The target is a toxin from Tistrella mobilis.

Target sequence: MAAERPVRVSPRAEADLENIFAHTTARWGIQQAQTYHAGFIAAFRNLAAGRAGVMPAVRTGYLKLRVGMHVIYLKEGPATIDVIRILHAAMDVDRHL

Starting binder sequence: MDRREQIIEFIRAVFRYFRRKAALYSREGRKFTKRDVVAEIRALAARTGVTALTDSQFEQVADVFFSRFNELVDGNSDAFIRLPRRREER

Structure prediction before any mutation:
């Protein structure tokens, strides 16, 4: 039986989520922003359950998981999964991570 | 500031304002009312200069944020990270 690891979202990643919500609202409306946000929440649940298909990120020590047009950057620890940033897929990782 | 930027700044202002207010209400054991949320969101829209949203769209924003901010009042500092609650609305 797989043990779940709590997902912790850093203050920086929380700000990323808020900015994504604001930009999505502005471009596609509040209902689409809610739907897109639910995708991140589902991804966090899958990460906690060990069901997410994470991949090594370019930056050493990081894993990544794509959600729509964004990429969750995270670190796995023995007790927790720490979400560090959530960046648009086109962003330069070295500049923003 | 163009329409898109106005909406972005408006939503950011909503997050900042209610996060601060939720901390106060949590210490006092109070909850946001829907009426108060609507009133504050309209005041923030006026302050940020948002003219692109209809009355119906302001109500939608208020609906979305109402339950999330009351979750912050309930001591949930991660309220926006959780899936939005829609207990009474589906």
């Amino acid at each position: 039986m797989a043990a779940e690891r709590p997902v912790r979202v850093s203050p920086r990643a929380e700000a990323d989520l808020e900015n994504i919500f604001a930009h999505t609202t502005a471009r596609w409306g509040i209902q689409q922003a809610q739907t897109y946000h639910a995708g991140f929440i589902a991804a966090f649940r899958n990460l906690a359950a060990g069901r997410a298909g994470v991949m090594p990120a370019v930056r050493t020590g990081y894993l990544k998981l794509r959600v729509g047009m964004h990429v969750i950057y995270l670190k796995e620890g023995p007790a927790t999964i720490d979400v560090i940033r959530i960046l648009h897929a086109a962003m330069d990782v070295d500049r923003h991570l | 500031m163009d329409r898109r930027e106005q909406i972005i700044e408006f939503i950011r202002a909503v997050f900042r304002y209610f996060r601060r207010k939720a901390a106060l209400y949590s210490r006092e054991g109070r909850k946001f009312t829907k009426r108060d949320v609507v009133a504050e969101i309209r005041a923030l829209a006026a302050r940020t200069g948002v003219t692109a949203l209809t009355d119906s769209q302001f109500e939608q924003v208020a609906d979305v944020f109402f339950s999330r901010f009351n979750e912050l009042v309930d001591g949930n500092s991660d309220a926006f990270i959780r899936l939005p609650r829609r207990r009474e609305e589906r």

All structures and binding changes described here are computational predictions, unconfirmed by measurement.

The first variant carries F80T, and its predicted binding is about unchanged. F80, on the binder's strand, rests against target F21 and H37, whereas threonine only grazes target V7 and V9 in a shifted pose. The aromatic ring seems dispensable at this stage, and the starting design remains the parent sequence.

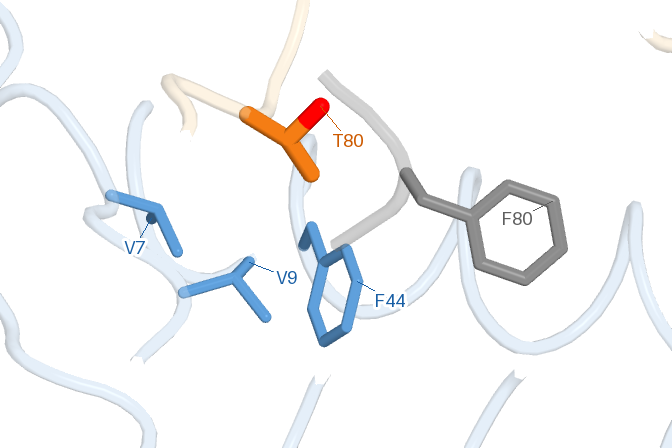
F80T near target V7, V9 and F44, with the old side chain in gray, the new one in orange and target residues in blue. Each close-up shows one of several predicted models, with close polar atoms joined by dashes; some don't hold up in repeat predictions, and the text doesn't count them.

With P84L, the binder is expected to hold the target about as strongly. The loop proline has no stable contact, and leucine just brushes target I41 and R45. The pose moves, adding a hydrogen bond from binder R12 to target H23 and packing of binder F80 on target L17, but the substitution brings no net gain and is not kept.

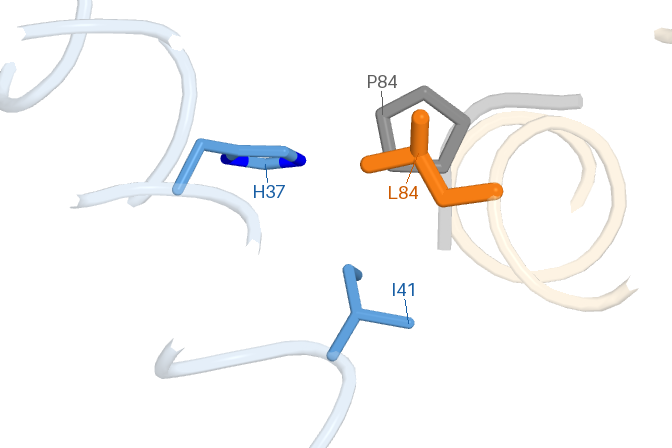
P84L with target H37 and I41.

Relative to the parent sequence, F15R is predicted to bind far worse. F15, in the binder's first helix, lies against target E18 and F21. Arginine forms a salt bridge with E18 but gives up F21, while the pose shifts and binder R19 loses its own bridge to E18. The likely cost is that one ion pair merely replaces another while aromatic packing disappears.

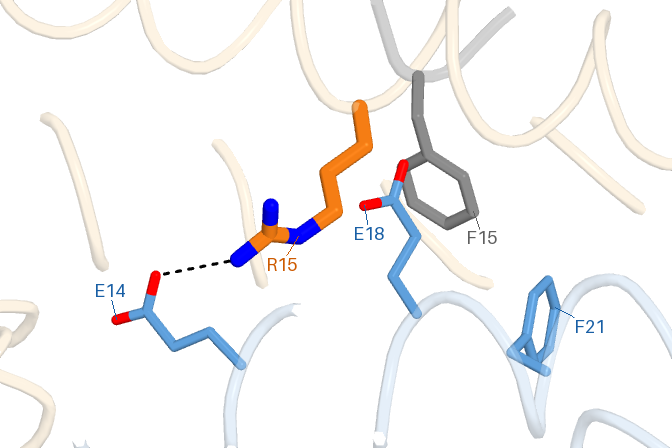
F15R with target E14, E18 and F21.

Predicted binding is impaired in the V64G and R86Y variant. V64, in the binder's third helix, packs against target I30 and Q34, while glycine scarcely reaches Q34. In a shifted pose, Y86 gives a previously unengaged loop position contacts with target S10, P11, D82 and I84, and nearby binder residues gain contacts too. Glycine's lost packing and poor helix propensity may outweigh these gains, though the two substitutions are not separated.

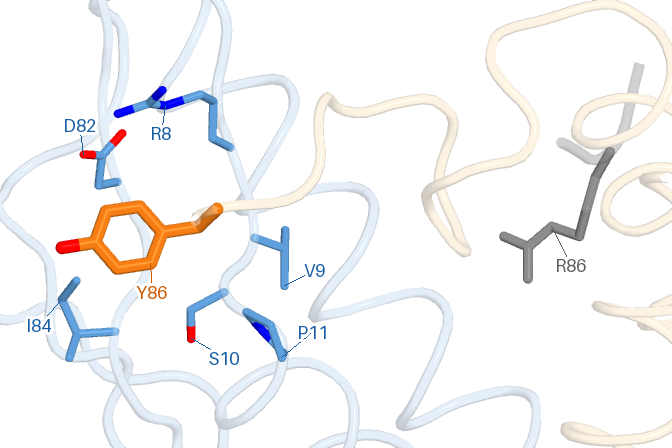
R86Y with target R8, V9, S10, P11, D82 and I84.

If the binder is given R82Q, it is expected to bind about as well. This strand position trades a glancing contact with target I41 for one with target V7. As the pose moves, binder R68 gains a salt bridge to target E14 and binder F80 meets target V9, but binder V64 leaves target I30. Neither polar side chain appears to contribute much at position 82.

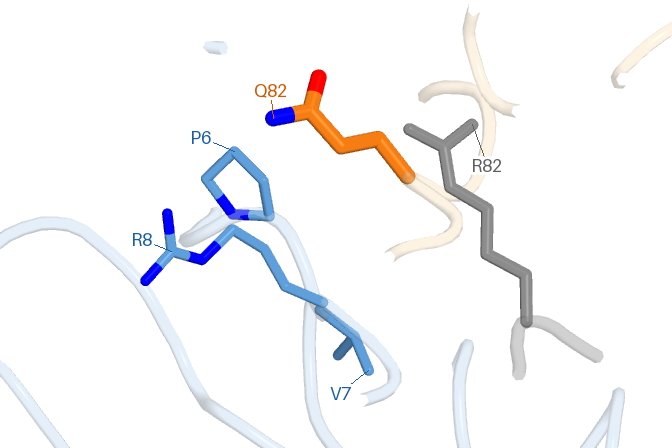
R82Q with target P6, V7 and R8.

Compared with the parent sequence, F80M with L83D is predicted to bind about the same. Binder F80 packs on target F21 and H37, and binder L83 on target R45, yet neither replacement holds a contact. The pose shifts, and binder V64 also loses target I30. The contacts do not explain why these losses are tolerated.

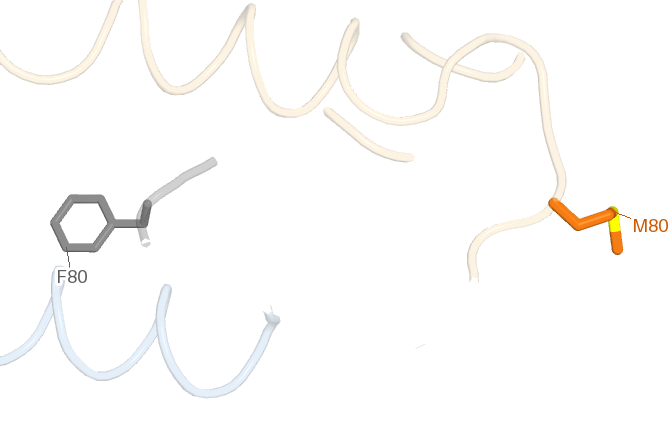
F80M, with no target residue close enough to draw.

For I8Q, computed binding is essentially unchanged. In the binder's first helix, isoleucine covers target A22, H23 and A26, and glutamine retains the first two. Its methylene groups can probably supply enough packing, so this position tolerates some polarity. The parent sequence keeps I8.

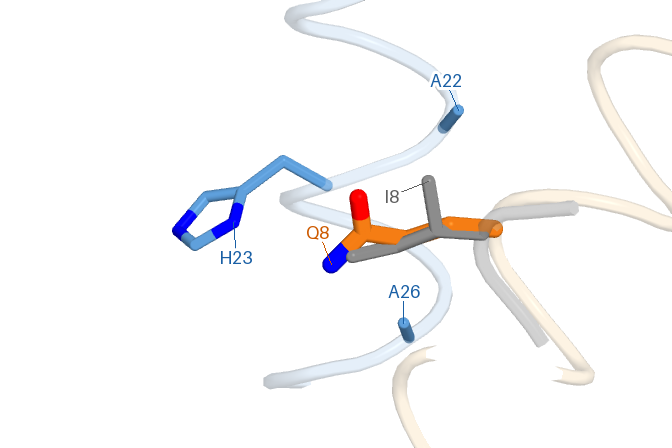
I8Q with target A22, H23 and A26.

A binder carrying I7A and R82N is expected to bind less strongly. Binder I7 sits against target T25 and A26, which the shorter alanine no longer holds. At position 82, a faint contact moves from target I41 to V7, as it does with glutamine. That resemblance points to I7A as the likelier cause, although it is not tested alone.

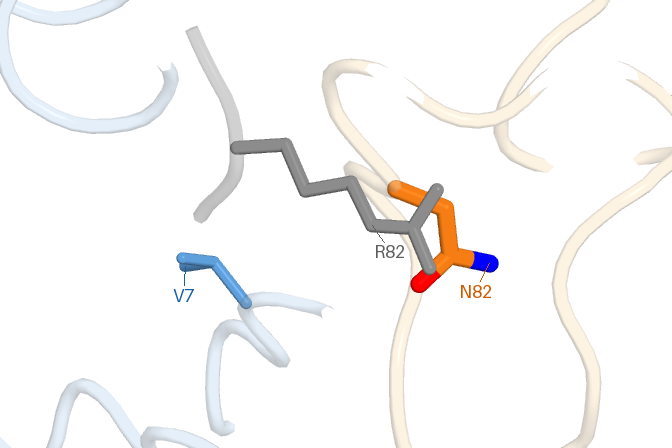
R82N with target V7.

Against the parent sequence, I81E with P84E is predicted to make little difference. Binder I81 only skims target V9, E14, L17, H37 and I41, and P84 has no stable partner. Neither glutamate engages the target, which may be why the charges are tolerated. The shifted pose brings binder R68, A79 and F80 to target E14, R8 and S10, respectively, without a net benefit.

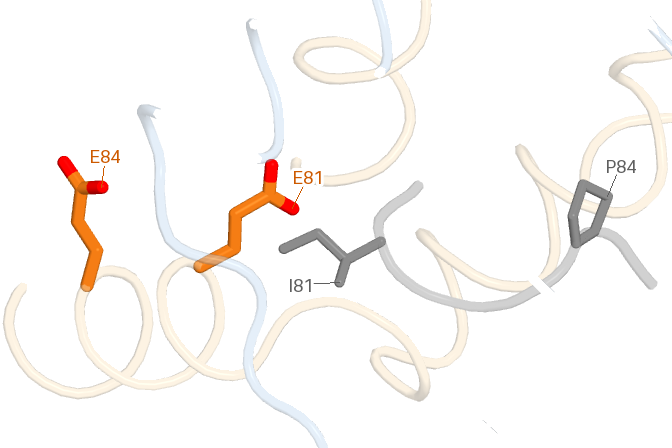
I81E and P84E, with no target residue close enough to draw.

Predicted binding is improved in the V61I variant. Both side chains pack from the binder's third helix against target I30, but isoleucine offers one more carbon to this hydrophobic neighbor. The pose adjusts: binder R68 bridges to target E14 and binder F80 meets target R8 and V9, while binder F15 loses target F21. The R68 bridge also appears in variants with no predicted gain, so a better fit at position 61 is the more plausible explanation. V61I joins the parent sequence.

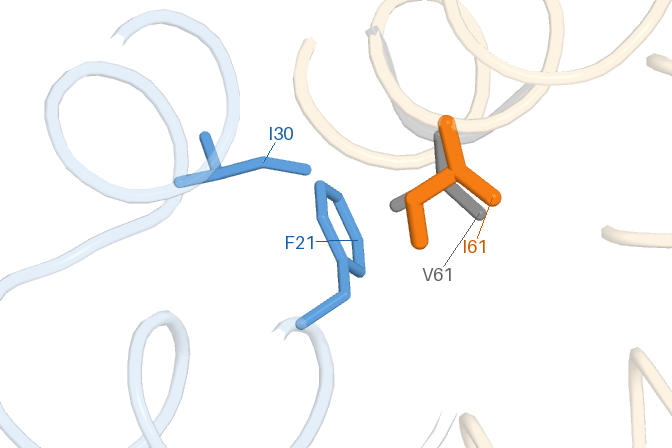
V61I with target F21 and I30.

If F15Y and V64A are added, the binder is expected to bind far less strongly. Tyrosine keeps the contact with target E18 and regains F21. Binder V64 now lies against target F21, Q34 and H37, whereas alanine touches I30 and Q34, and binder R82 also loses target P6. Removing valine's bulk from two aromatic neighbors may be costly, as may adding a hydroxyl at position 15. Neither can be blamed alone.

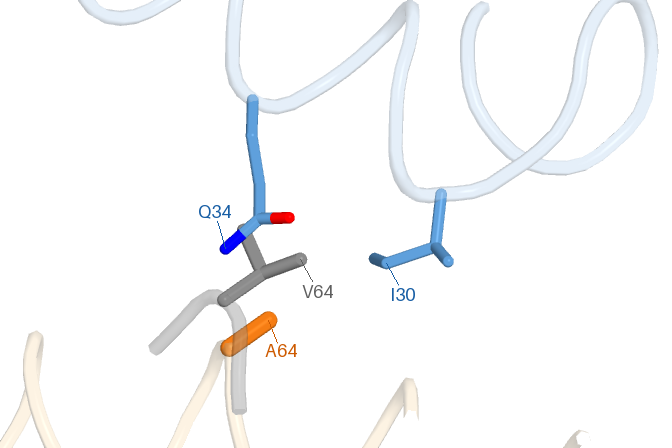
V64A with target I30 and Q34.

Relative to the parent sequence, R19L is predicted to bind much worse. Binder R19 forms a salt bridge with target E18, which uncharged leucine only grazes. The pose shifts, restoring the contact of binder F15 with target F21 but separating binder I7, Q60 and R68 from target T25, I30 and E14, respectively. The bridge therefore seems to position the whole binder.

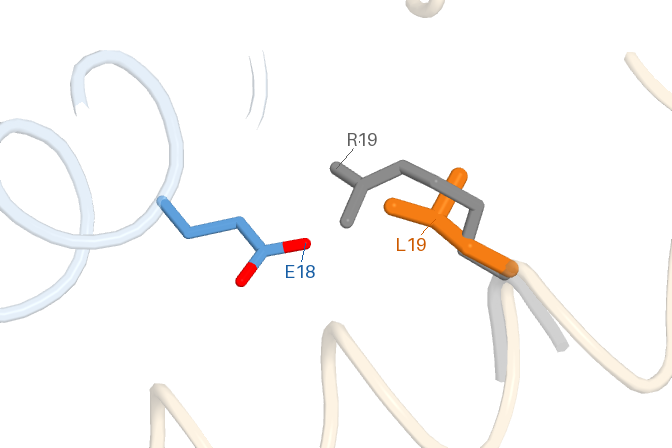
R19L with target E18.

P84L, now on the V61I background, again leaves predicted binding about unchanged. Binder P84 brushes target R45, while leucine lightly touches target P6, V7, F44 and A48. Simply being near hydrophobic residues is apparently not enough without close packing, and proline stays.

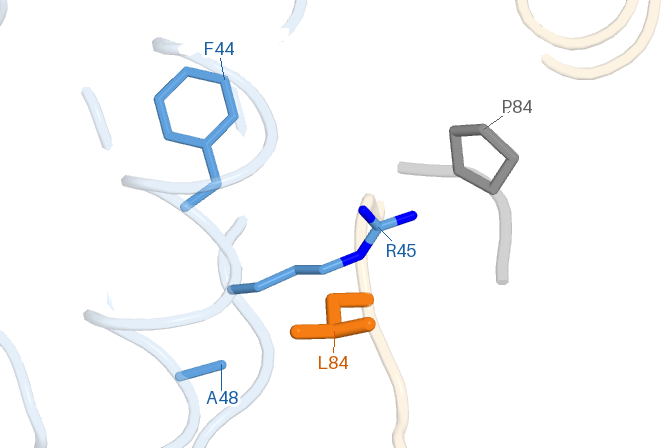
P84L with target F44, R45 and A48.

With R12K and R82I, the binder is expected to bind more strongly. Lysine preserves arginine's hydrogen bond to target N19. Binder R82 packs on target P6, whereas I82 packs on target F44 and R45 and forms a backbone hydrogen bond with target V7. Binder F80 gives up target R8, S10 and D82 but gains I41 and a backbone hydrogen bond with V9, and binder L83 takes over target P6.

The binder's strand thus pairs with a target strand. Isoleucine plausibly helps because it is β-branched, favors extended backbones and suits a phenylalanine neighbor. Its effect is not isolated from R12K, however, and both enter the parent sequence.

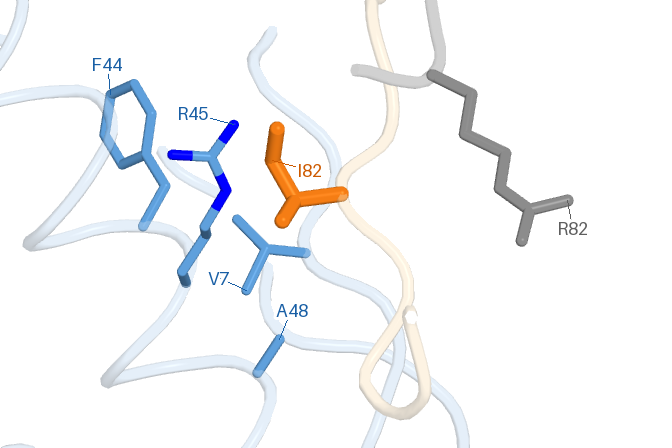
R82I with target V7, F44, R45 and A48.

Compared with this parent sequence, F15Y with S67T is predicted to bind worse. Y15 keeps target E18 and adds packing and a hydrogen bond with target E14, while position 67 has no stable contact before or after. Binder R19 loses its bridge to E18, and binder F65 and P84 lose target H37 and P6. The new hydrogen bond may be poor compensation for these losses, though an indirect effect of S67T cannot be excluded.

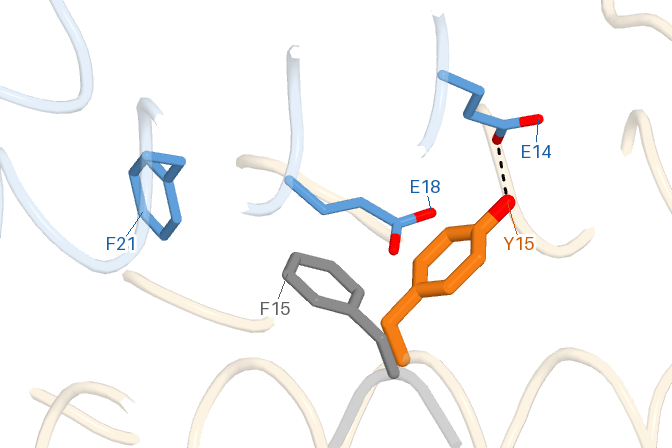
F15Y with target E14, E18 and F21.

Computed binding is impaired in the G75L variant. Neither residue at this loop position holds a target contact. Binder F15 regains target F21, but binder F65 loses target F21 and H37, and binder R4 loses target R27. Glycine may permit a loop conformation that leucine strains, an indirect effect that the contacts cannot establish.

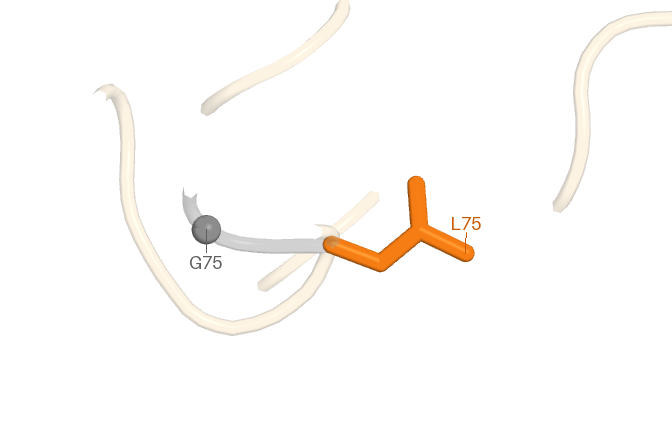
G75L, with no target residue close enough to draw.

The best design combines R12K, V61I and R82I. It is predicted to bind far better than the starting binder, with a confidently modelled interface.

Final binder sequence: MDRREQIIEFIKAVFRYFRRKAALYSREGRKFTKRDVVAEIRALAARTGVTALTDSQFEQIADVFFSRFNELVDGNSDAFIILPRRREER

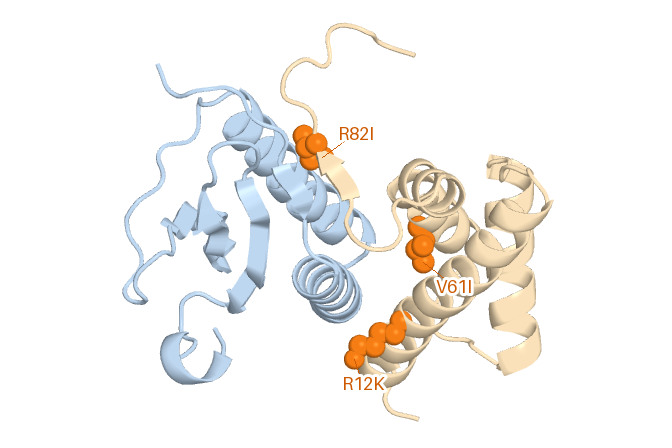
The final complex, with the target in pale blue, the binder in pale orange and side chains that differ from the start as orange spheres.

The predictions favor a binder that combines helical packing, salt bridges and strand pairing. In its first helix, I7, I8 and I11 cover the target surface from F21 to A26, with hydrophobic bulk apparently more important at position 7 than at 8. Phenylalanine is preferred at 15, lysine or arginine at 12 can hydrogen-bond to target N19, and arginine at 19 pairs with target E18. In its third helix, I61 meets target I30, V64 and F65 lie against target F21 and H37, and R68 pairs with target E14. Along its strand, positions 80 and 82 form backbone bonds with target V9 and V7, and a branched hydrophobic side chain at 82 appears to suit target F44.

The predictions argue against removing the charge at binder position 19, placing arginine at 15 or replacing G75 with leucine. Tyrosine at 15 and smaller side chains at 7 or 64 also look unfavorable, although that evidence comes only from paired substitutions. Positions 80, 81, 83 and 84 tolerate the changes tried, but only on backgrounds that precede the strand pairing, so that freedom may not extend to the final design.